# A nanobody against a tyrosine-rich face of glutaredoxin

A tyrosine flanked by two more tyrosines is the landmark of this site on a glutaredoxin from Eubacteriales. Their loop offers aromatic rings and backbone hydrogen-bonding groups, with acidic side chains nearby. The binder was a 121-residue nanobody, and each step applied one or more swaps to the running best design. All structures and binding effects here came from computation rather than measurement.

Target: MEIILFEYPGCPYCRQAERIIKQLKEEHPEYQNIEITVIDEVEHPEIADQYQYYYTPCFFKDRTKLYEADPSWSEGEVKEKLNRMFQELAK

Starting nanobody: EVQLVESGGGLVQAGGFLRLSCELRGSTNIIAARAWFRQAPGKEREFVAGMNRNTYYAEFVKGRFTISRDNAKSTVYLQMSSLKPEDTAIYFCARVHHYDGPDDESYVAYWGRGTQVTVSS

Predicted complex (target, then binder):
């Protein structure tokens, strides 16, 4: 099972998601074993170019998009949506 | 291999119009963010217009150029109107990886070869 995260270091929404994922894993022991492969889209454009997305952070399981950032979301909305993603992955 | 193919440049009179095209080839990411940059002789390359889900325009362009896309053709267009001699430049299409908009050259993944636009007075 491979979960890929596309991001880049200067992306504030990527840093926000990183903080929230740490919180979720502390709150939910069942999320601890979910491993995420991080791909820097700027360093690896040839990999990123094989996937369809507009915004970072963007998560895929294999080739299926699980989550894509939206600038209009509040931090609470981001946490809710990331939690749903982790719930599905933990099943 | 990924390629960006520009077309539509040429010579026009001031006040005229052109439509530039940028086709993305060799990629499955047909919704990839693309931007137009330009470089006039003796000047640094500068952002003109770009799009991801949203559209972005440089200040000097507002109201004169329109960016659009045709996903079925993997193509982004730049419709240029009310052209001025100072718009004379090589126009480059760029594939951009950037969250906040496609106006930063440091996040360009691929450049096209460019297409010349010359506006005579």
């Amino acid at each position: 099972m491979e979960i890929i995260l596309f991001e880049y270091p200067g992306c504030p929404y990527c840093r926000q998601a990183e903080r929230i994922i740490k919180q979720l894993k502390e709150e939910h022991p069942e999320y601890q074993n979910i491993e995420i492969t991080v791909i820097d889209e700027v360093e690896h454009p040839e990999i990123a170019d094989q996937y369809q997305y507009y915004y970072t952070p963007c998560f895929f399981k294999d080739r299926t998009k699980l989550y894509e950032a939206d600038p209009s979301w509040s931090e609470g909305e981001v946490k809710e949506k990331l939690n749903r993603m982790f719930q599905e992955l933990a099943k | 291999e990924v390629q960006l193919v520009e077309s539509g440049g040429g010579l026009v009179q001031a006040g005229g119009f052109l439509r530039l095209s940028c086709e993305l080839r060799g990629s499955t990411n047909i919704i990839a963010a693309r931007a137009w940059f330009r470089q006039a002789p003796g000047k640094e390359r500068e952002f003109v217009a770009g799009m991801n889900r949203n559209t972005y325009y440089a200040e000097f362009v507002k109201g004169r150029f329109t960016i659009s896309r045709d996903n079925a053709k993997s193509t982004v267009y730049l419709q240029m109107s009310s052209l001025k001699p100072e718009d004379t430049a090589i126009y480059f299409c760029a594939r951009v990886h950037h969250y906040d908009g496609p106006d930063d050259e440091s996040y360009v993944a691929y450049w096209g070869r460019g297409t010349q636009v010359t506006v005579s007075s």

Numbering is sequential along each chain, not an antibody scheme. In the starting model, the nanobody's CDR1 loop lay along target residues Asp49 to Tyr54, CDR2 met Tyr54 and Tyr55, and CDR3 spanned a patch including Tyr8, Glu41 and Pro45.

## 1. Ile30Thr

Ile30Thr, in CDR1, was predicted to be unfavorable for binding. The isoleucine had only grazed the target's Gln52, yet the smaller, more polar threonine yielded no reliable model of the complex. So light a contact does not explain the loss, and the starting design stayed.

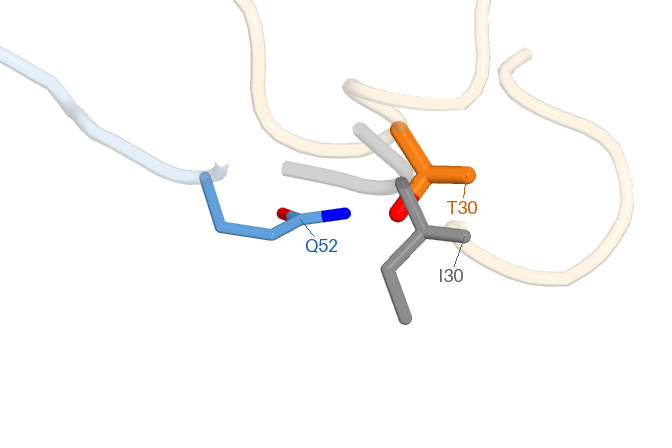
Ile30Thr near target Gln52, with the old side chain gray, the new one orange and target residues blue. In every panel, a dashed line is a polar contact in that particular model; the text counts only contacts that most of the models share.

## 2. Arg53Glu

The Arg53Glu variant was expected to bind less avidly than the running best. In CDR2, Arg53 had rested against the target's Tyr54 and Tyr55, whereas the glutamate version could not be placed with confidence. A long, positive side chain probably suits those electron-rich rings better than a carboxylate does.

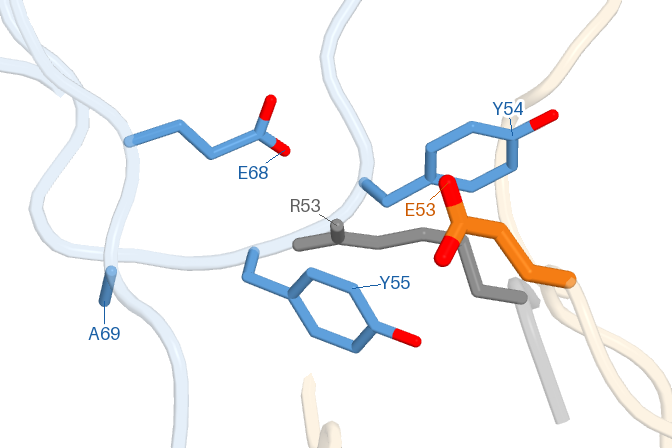
Arg53Glu with target Tyr54, Tyr55, Glu68 and Ala69.

## 3. Ile31Thr, His97Val, Tyr99Gly and Ala109Val

Introducing Ile31Thr, His97Val, Tyr99Gly and Ala109Val together greatly raised predicted binding, and this design became the running best.

In CDR1, Thr31 kept the isoleucine's packing on target Gln52 and Tyr54 and hydrogen-bonded to the Tyr53 backbone. In CDR3, position 97 moved its contact from target Glu41 to Tyr8, and Val109 reached Val42 as well as Pro45. Tyr99 had spread across target Tyr8, Cys11, Tyr13, Tyr55, Thr56 and Pro71, while the glycine hardly touched the surface.

Unchanged nanobody residues found new partners too. Arg95 formed a salt bridge and His98 a hydrogen bond with target Glu41, and Asn52 bonded to the Tyr54 backbone, although Asn54 lost its bond to target Tyr55. Removing a bulky ring may have let CDR3 settle differently, but no single swap can take the credit.

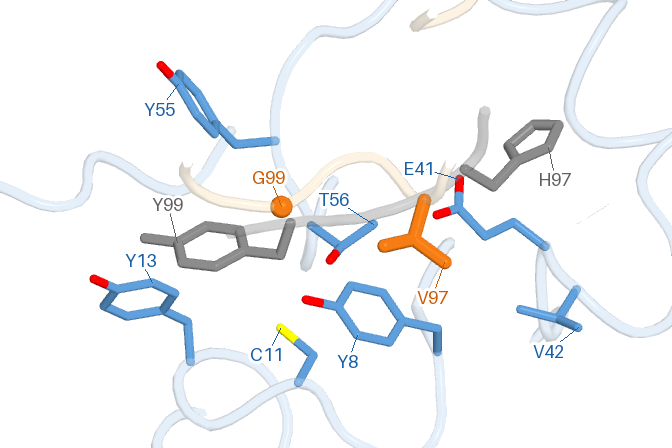
Tyr99Gly and His97Val with target Tyr8, Cys11, Tyr13, Glu41, Val42, Tyr55 and Thr56.

## 4. Ser27Asp

With Ser27Asp, predicted binding went down sharply. The CDR1 serine had hydrogen-bonded to the backbone of target Asp49, and the variant gave no dependable pose. Placing one negative charge beside another was the likely problem.

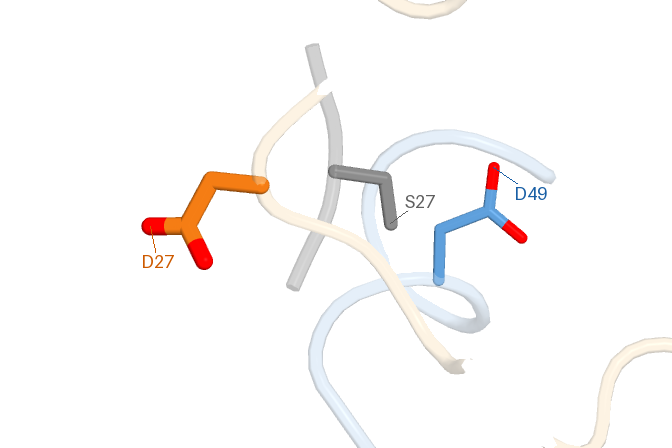
Ser27Asp beside target Asp49.

## 5. Tyr110Asn

Our calculations indicated that Tyr110Asn strongly disfavored complex formation. This CDR3 tyrosine had packed against target Pro45 and hydrogen-bonded to Asp49, and without it no convincing complex emerged. Asparagine can form hydrogen bonds, but presumably lacked the reach and the flat surface to do both jobs.

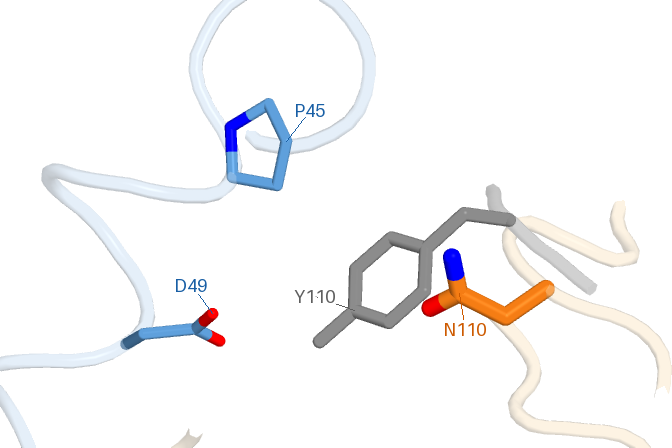
Tyr110Asn with target Pro45 and Asp49.

## 6. Gly99Trp

In terms of predicted binding, Gly99Trp was a long step backward. The glycine had only brushed target Tyr8, Tyr54 and Tyr55, and the tryptophan variant had no trustworthy pose. What looked like room to fill may have been space CDR3 needed to hold its shape.

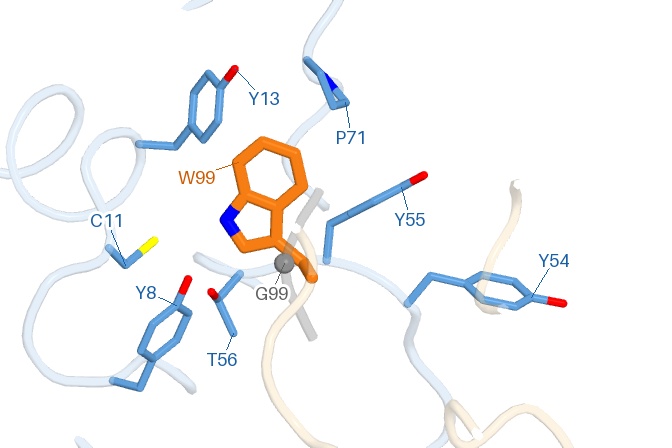
Gly99Trp among target Tyr8, Cys11, Tyr13, Tyr54, Tyr55, Thr56 and Pro71.

## 7. Asp100Arg

Asp100Arg was computed to be highly unfavorable for binding. The CDR3 aspartate had sat against target Pro71, and the arginine left the pose unresolved. Added length or reversed charge could have disturbed the loop, but that contact alone does not say which.

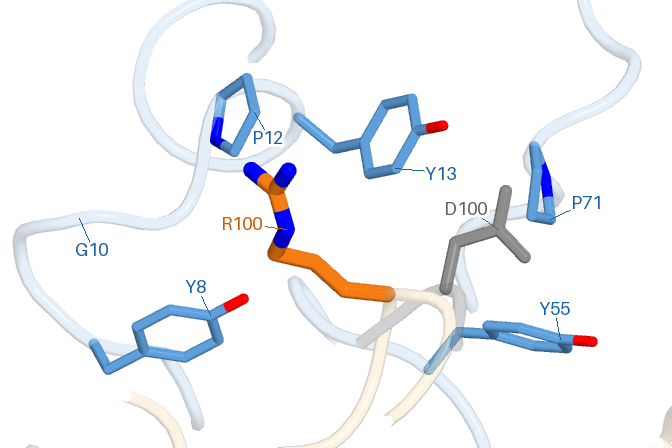
Asp100Arg near target Tyr8, Pro12, Tyr13, Tyr55 and Pro71.

## 8. Ser27Ala

The Ser27Ala variant was predicted to bind more avidly than the running best, and replaced it. Alanine traded the serine's hydrogen bond for simple packing on target Asp49. Around it, the backbone of nanobody Gly26 bonded to target Gln50, and that of Thr28 to both Asp49 and Gln50, while Thr31 let go of Gln52. A small, uncharged methyl group apparently let the CDR1 main chain fit the target more closely.

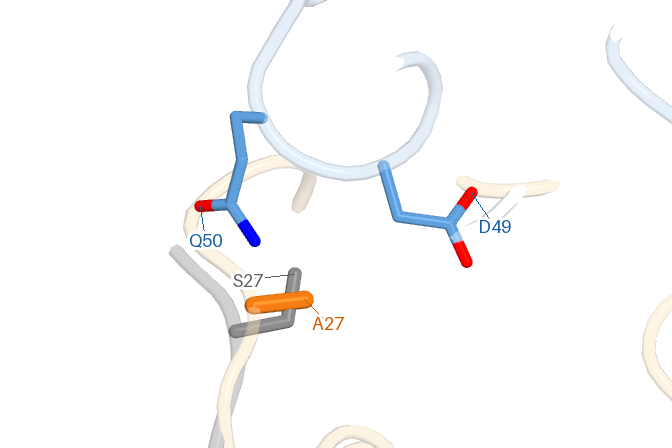
Ser27Ala with target Asp49 and Gln50.

## 9. His98Leu

Introducing His98Leu lowered predicted binding substantially. His98 had been a hub of CDR3, hydrogen-bonding to target Glu41 and Thr56 and packing against Tyr53, Tyr54 and Tyr55. Leucine made no lasting contact at all. Lacking both a flat ring and polar atoms, it seemed a poor match for this aromatic and acidic spot.

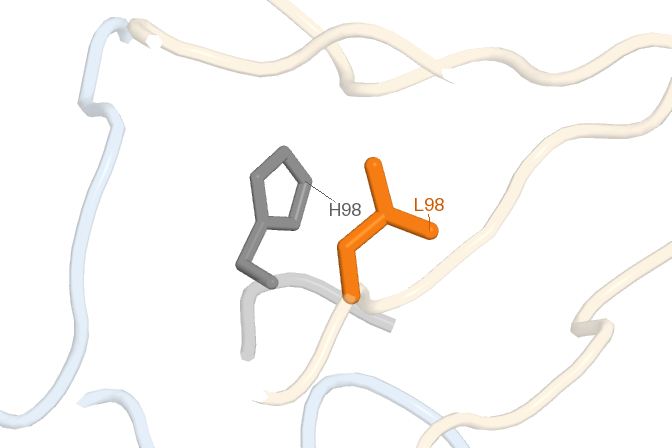
His98Leu, with the old binder laid onto the new pose and no target residue close enough to draw.

## 10. Gly99Asn

With Gly99Asn, computed binding fell steeply. Asparagine did more than the glycine had, packing on target Tyr8, Tyr55 and Thr56 and hydrogen-bonding to Thr56. However, the neighboring His98 lost its own backbone bond to Thr56 and its packing on Glu41. The new contacts may have come at the expense of more valuable ones.

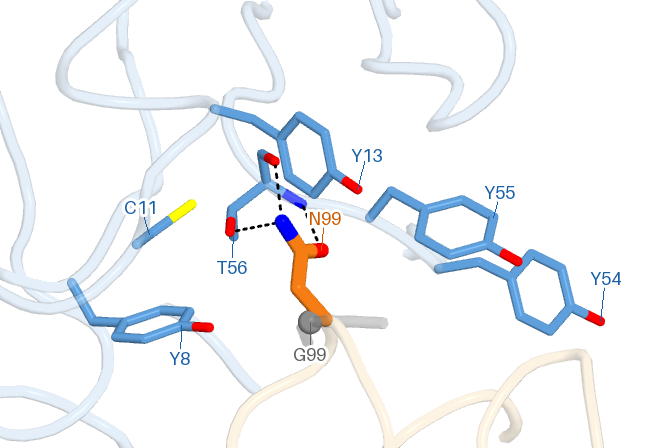
Gly99Asn with target Tyr8, Tyr54, Tyr55 and Thr56.

## 11. Ala27Ser, Arg53Leu, His98Arg and Gly99Ser

The calculations indicated that Ala27Ser, Arg53Leu, His98Arg and Gly99Ser together weighed heavily against complex formation. Arg98 touched only target Tyr8, abandoning the histidine's network, while Ser99 bonded to Thr56. Leu53 still lay on target Tyr54 and Tyr55. Ser27 only skimmed Asp49, and nanobody Gly26 and Thr28 lost bonds to Gln50. The changes at 27 and 98 echoed steps 8 and 9, though the blame cannot be divided.

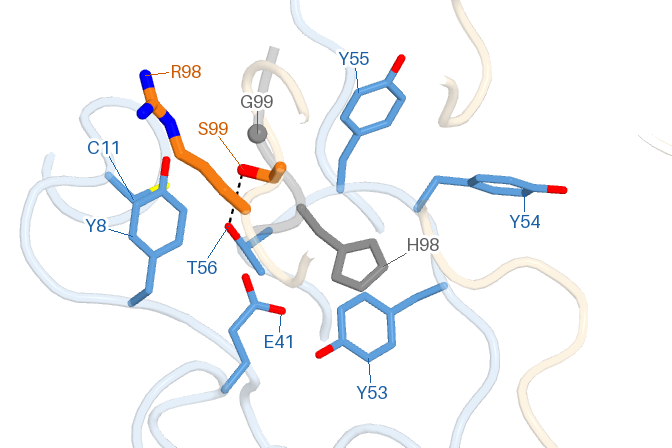
His98Arg and Gly99Ser with target Tyr8, Glu41, Tyr53, Tyr54, Tyr55 and Thr56.

## 12. Val96Ile

In predicted binding, Val96Ile was an improvement over the running best, and it was carried forward. Neither residue made steady contact with the target from this CDR3 position. Elsewhere, nanobody Asp100 gained packing and a hydrogen bond with target Tyr55, while His98 gave up a backbone bond to Thr56. The effect was probably indirect, with the extra carbon adjusting how the loop was supported.

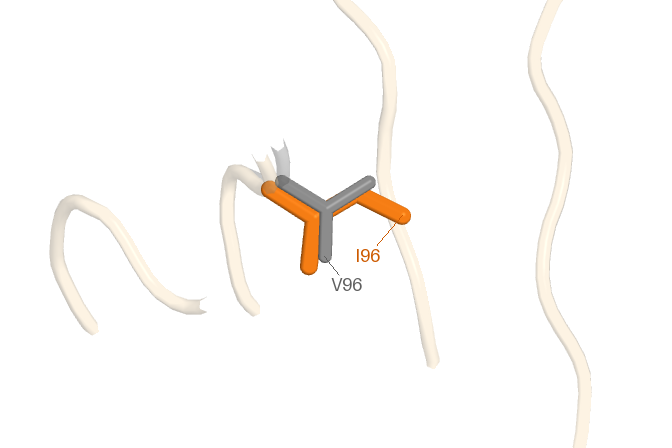
Val96Ile, with no target residue close enough to draw.

## 13. Tyr110Gln

Tyr110Gln was predicted to be very unfavorable for binding. Glutamine kept neither the packing on target Pro45 nor the bond to Asp49. CDR1 shifted as well, with Gly26 losing its bond to target Gln50 and Ala27 its packing on Asp49. As in step 5, an amide appeared unable to stand in for the aromatic ring.

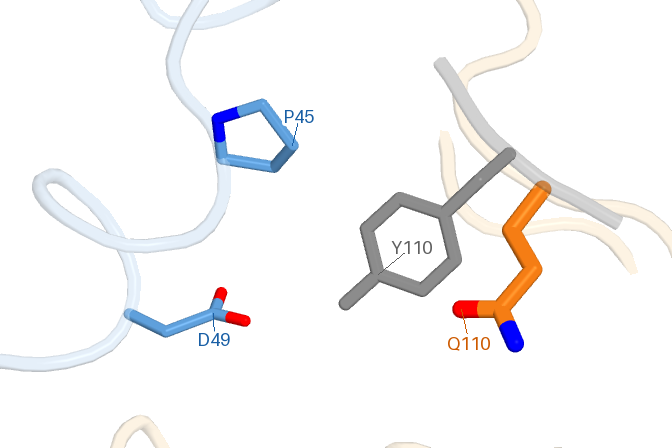
Tyr110Gln with target Pro45 and Asp49.

## 14. His98Thr

The His98Thr variant was expected to bind far less avidly than the running best. Threonine preserved the hydrogen bonds to target Glu41 and still touched the tyrosine run. It lost the histidine's packing on Glu41 and bond to the Tyr53 backbone, and nanobody Asp100 stopped packing on Tyr55. Bonding to Glu41 was apparently not enough without the ring's shape and reach.

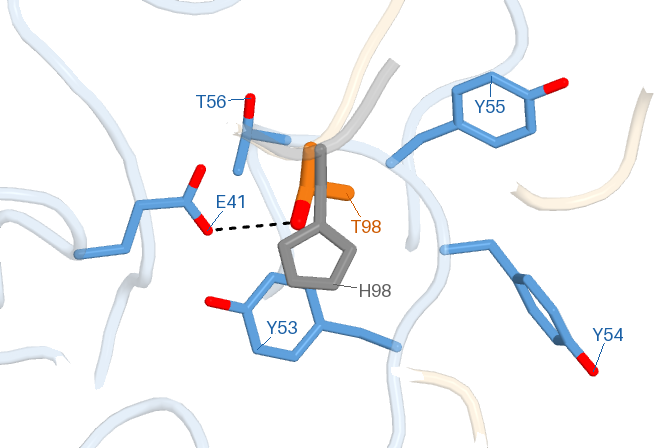
His98Thr with target Glu41, Tyr53, Tyr54, Tyr55 and Thr56.

## 15. Gly26Ser, Ala27Lys, Asn52Ser and Tyr110Arg

Introducing Gly26Ser, Ala27Lys, Asn52Ser and Tyr110Arg cut predicted binding drastically. Ser26 lost the glycine's backbone bond to target Gln50, and Lys27 found no steady partner despite the nearby Asp49. Ser52 lacked the asparagine's bond to the target's Tyr54 backbone, and Arg110 only grazed Pro45. Every swapped position lost contact, so none can be singled out.

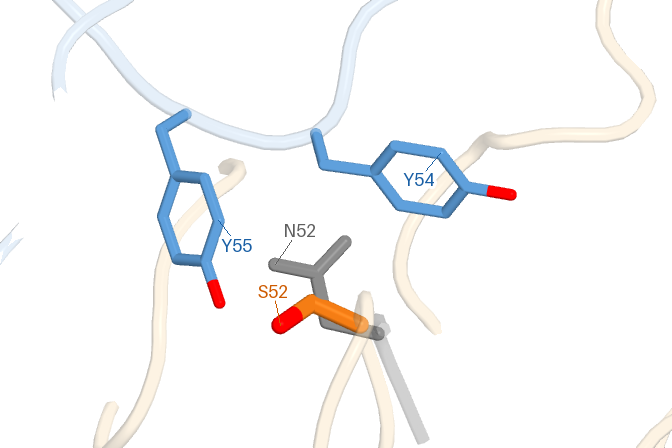
Asn52Ser with target Tyr54 and Tyr55.

## 16. Gly26Leu, Thr28Asn, Thr31Tyr and His98Tyr

With Gly26Leu, Thr28Asn, Thr31Tyr and His98Tyr, predicted binding dropped a long way. No credible pose remained to replace the bonds from Gly26 and Thr28 to the target's Asp49 to Gln52 stretch, the packing of Thr31 on Tyr54, or the His98 network. Each swap enlarged a contacting residue, so crowding is plausible, though their separate effects are unknown.

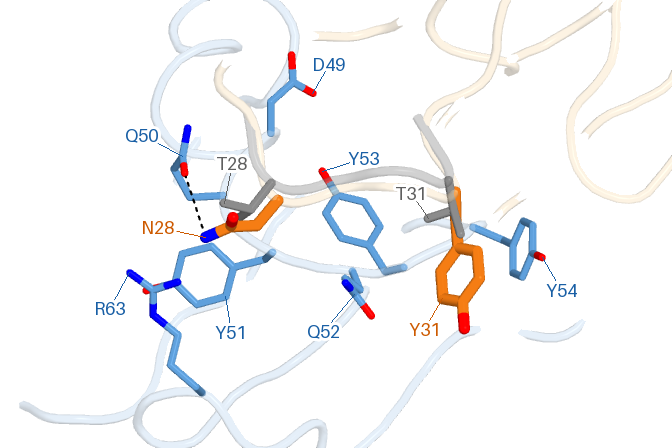
Thr28Asn and Thr31Tyr along target Asp49 to Tyr54.

## 17. Arg53Asn

Our calculations indicated that Arg53Asn strongly disfavored complex formation. Asparagine still touched target Tyr54 and Tyr55, but nanobody Asn52 lost its hold on Tyr54, and Asp100 its bond to Tyr55. New contacts from nanobody Asn54 and His98 did not compensate. Together with step 2, this suggested that arginine's length and charge helped seat CDR2 on the rings.

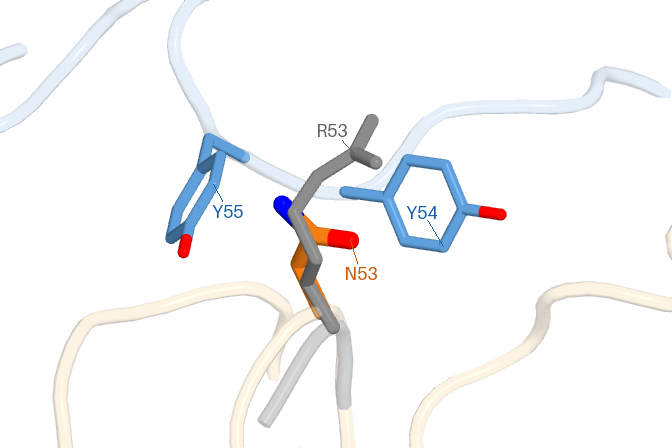
Arg53Asn with target Tyr54 and Tyr55.

## What the target wants

The best design came from step 12 and carried Ser27Ala, Ile31Thr, Val96Ile, His97Val, Tyr99Gly and Ala109Val. It was predicted to bind far better than the start, with a confidently modelled interface.

Final nanobody: EVQLVESGGGLVQAGGFLRLSCELRGATNITAARAWFRQAPGKEREFVAGMNRNTYYAEFVKGRFTISRDNAKSTVYLQMSSLKPEDTAIYFCARIVHGDGPDDESYVVYWGRGTQVTVSS

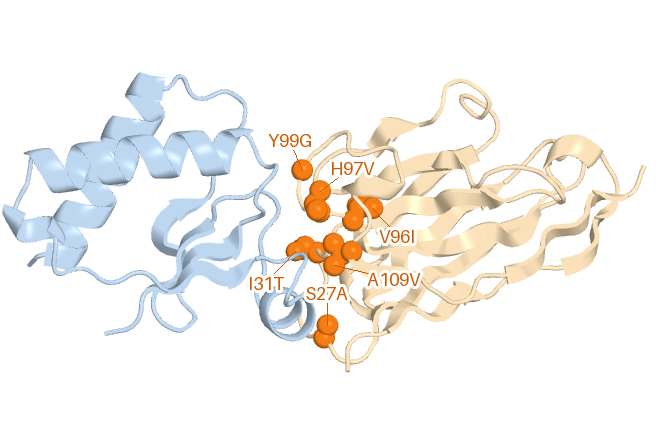
The final complex, with the target pale blue, the binder pale orange and side chains that differ from the start as orange spheres.

Along the target's Asp49 to Gln52 stretch, the predictions favored a closely fitting CDR1, with hydrogen bonds from nanobody Gly26, Thr28 and Asn29 and a small alanine at 27. At the target's tyrosine run, they favored arginine at nanobody position 53, accompanied by Thr31, Asn52 and Asp100.

In CDR3, the models preferred histidine at 98 to link target Glu41 with the tyrosines, glycine at 99, and isoleucine over valine at 96. Tyrosine at 110 served both target Pro45 and Asp49. Nanobody Arg95 paired with target Glu41 and Asp49, while Val97 and Val109 covered Tyr8, Val42 and Pro45, though these were never tested alone.

The predictions argued against acidic residues at nanobody positions 27 and 53, threonine at 30, arginine at 100, adding a side chain at 99, and giving up the rings at 98 and 110. They favored preserving the fit of whole loops over adding contacts at any one position.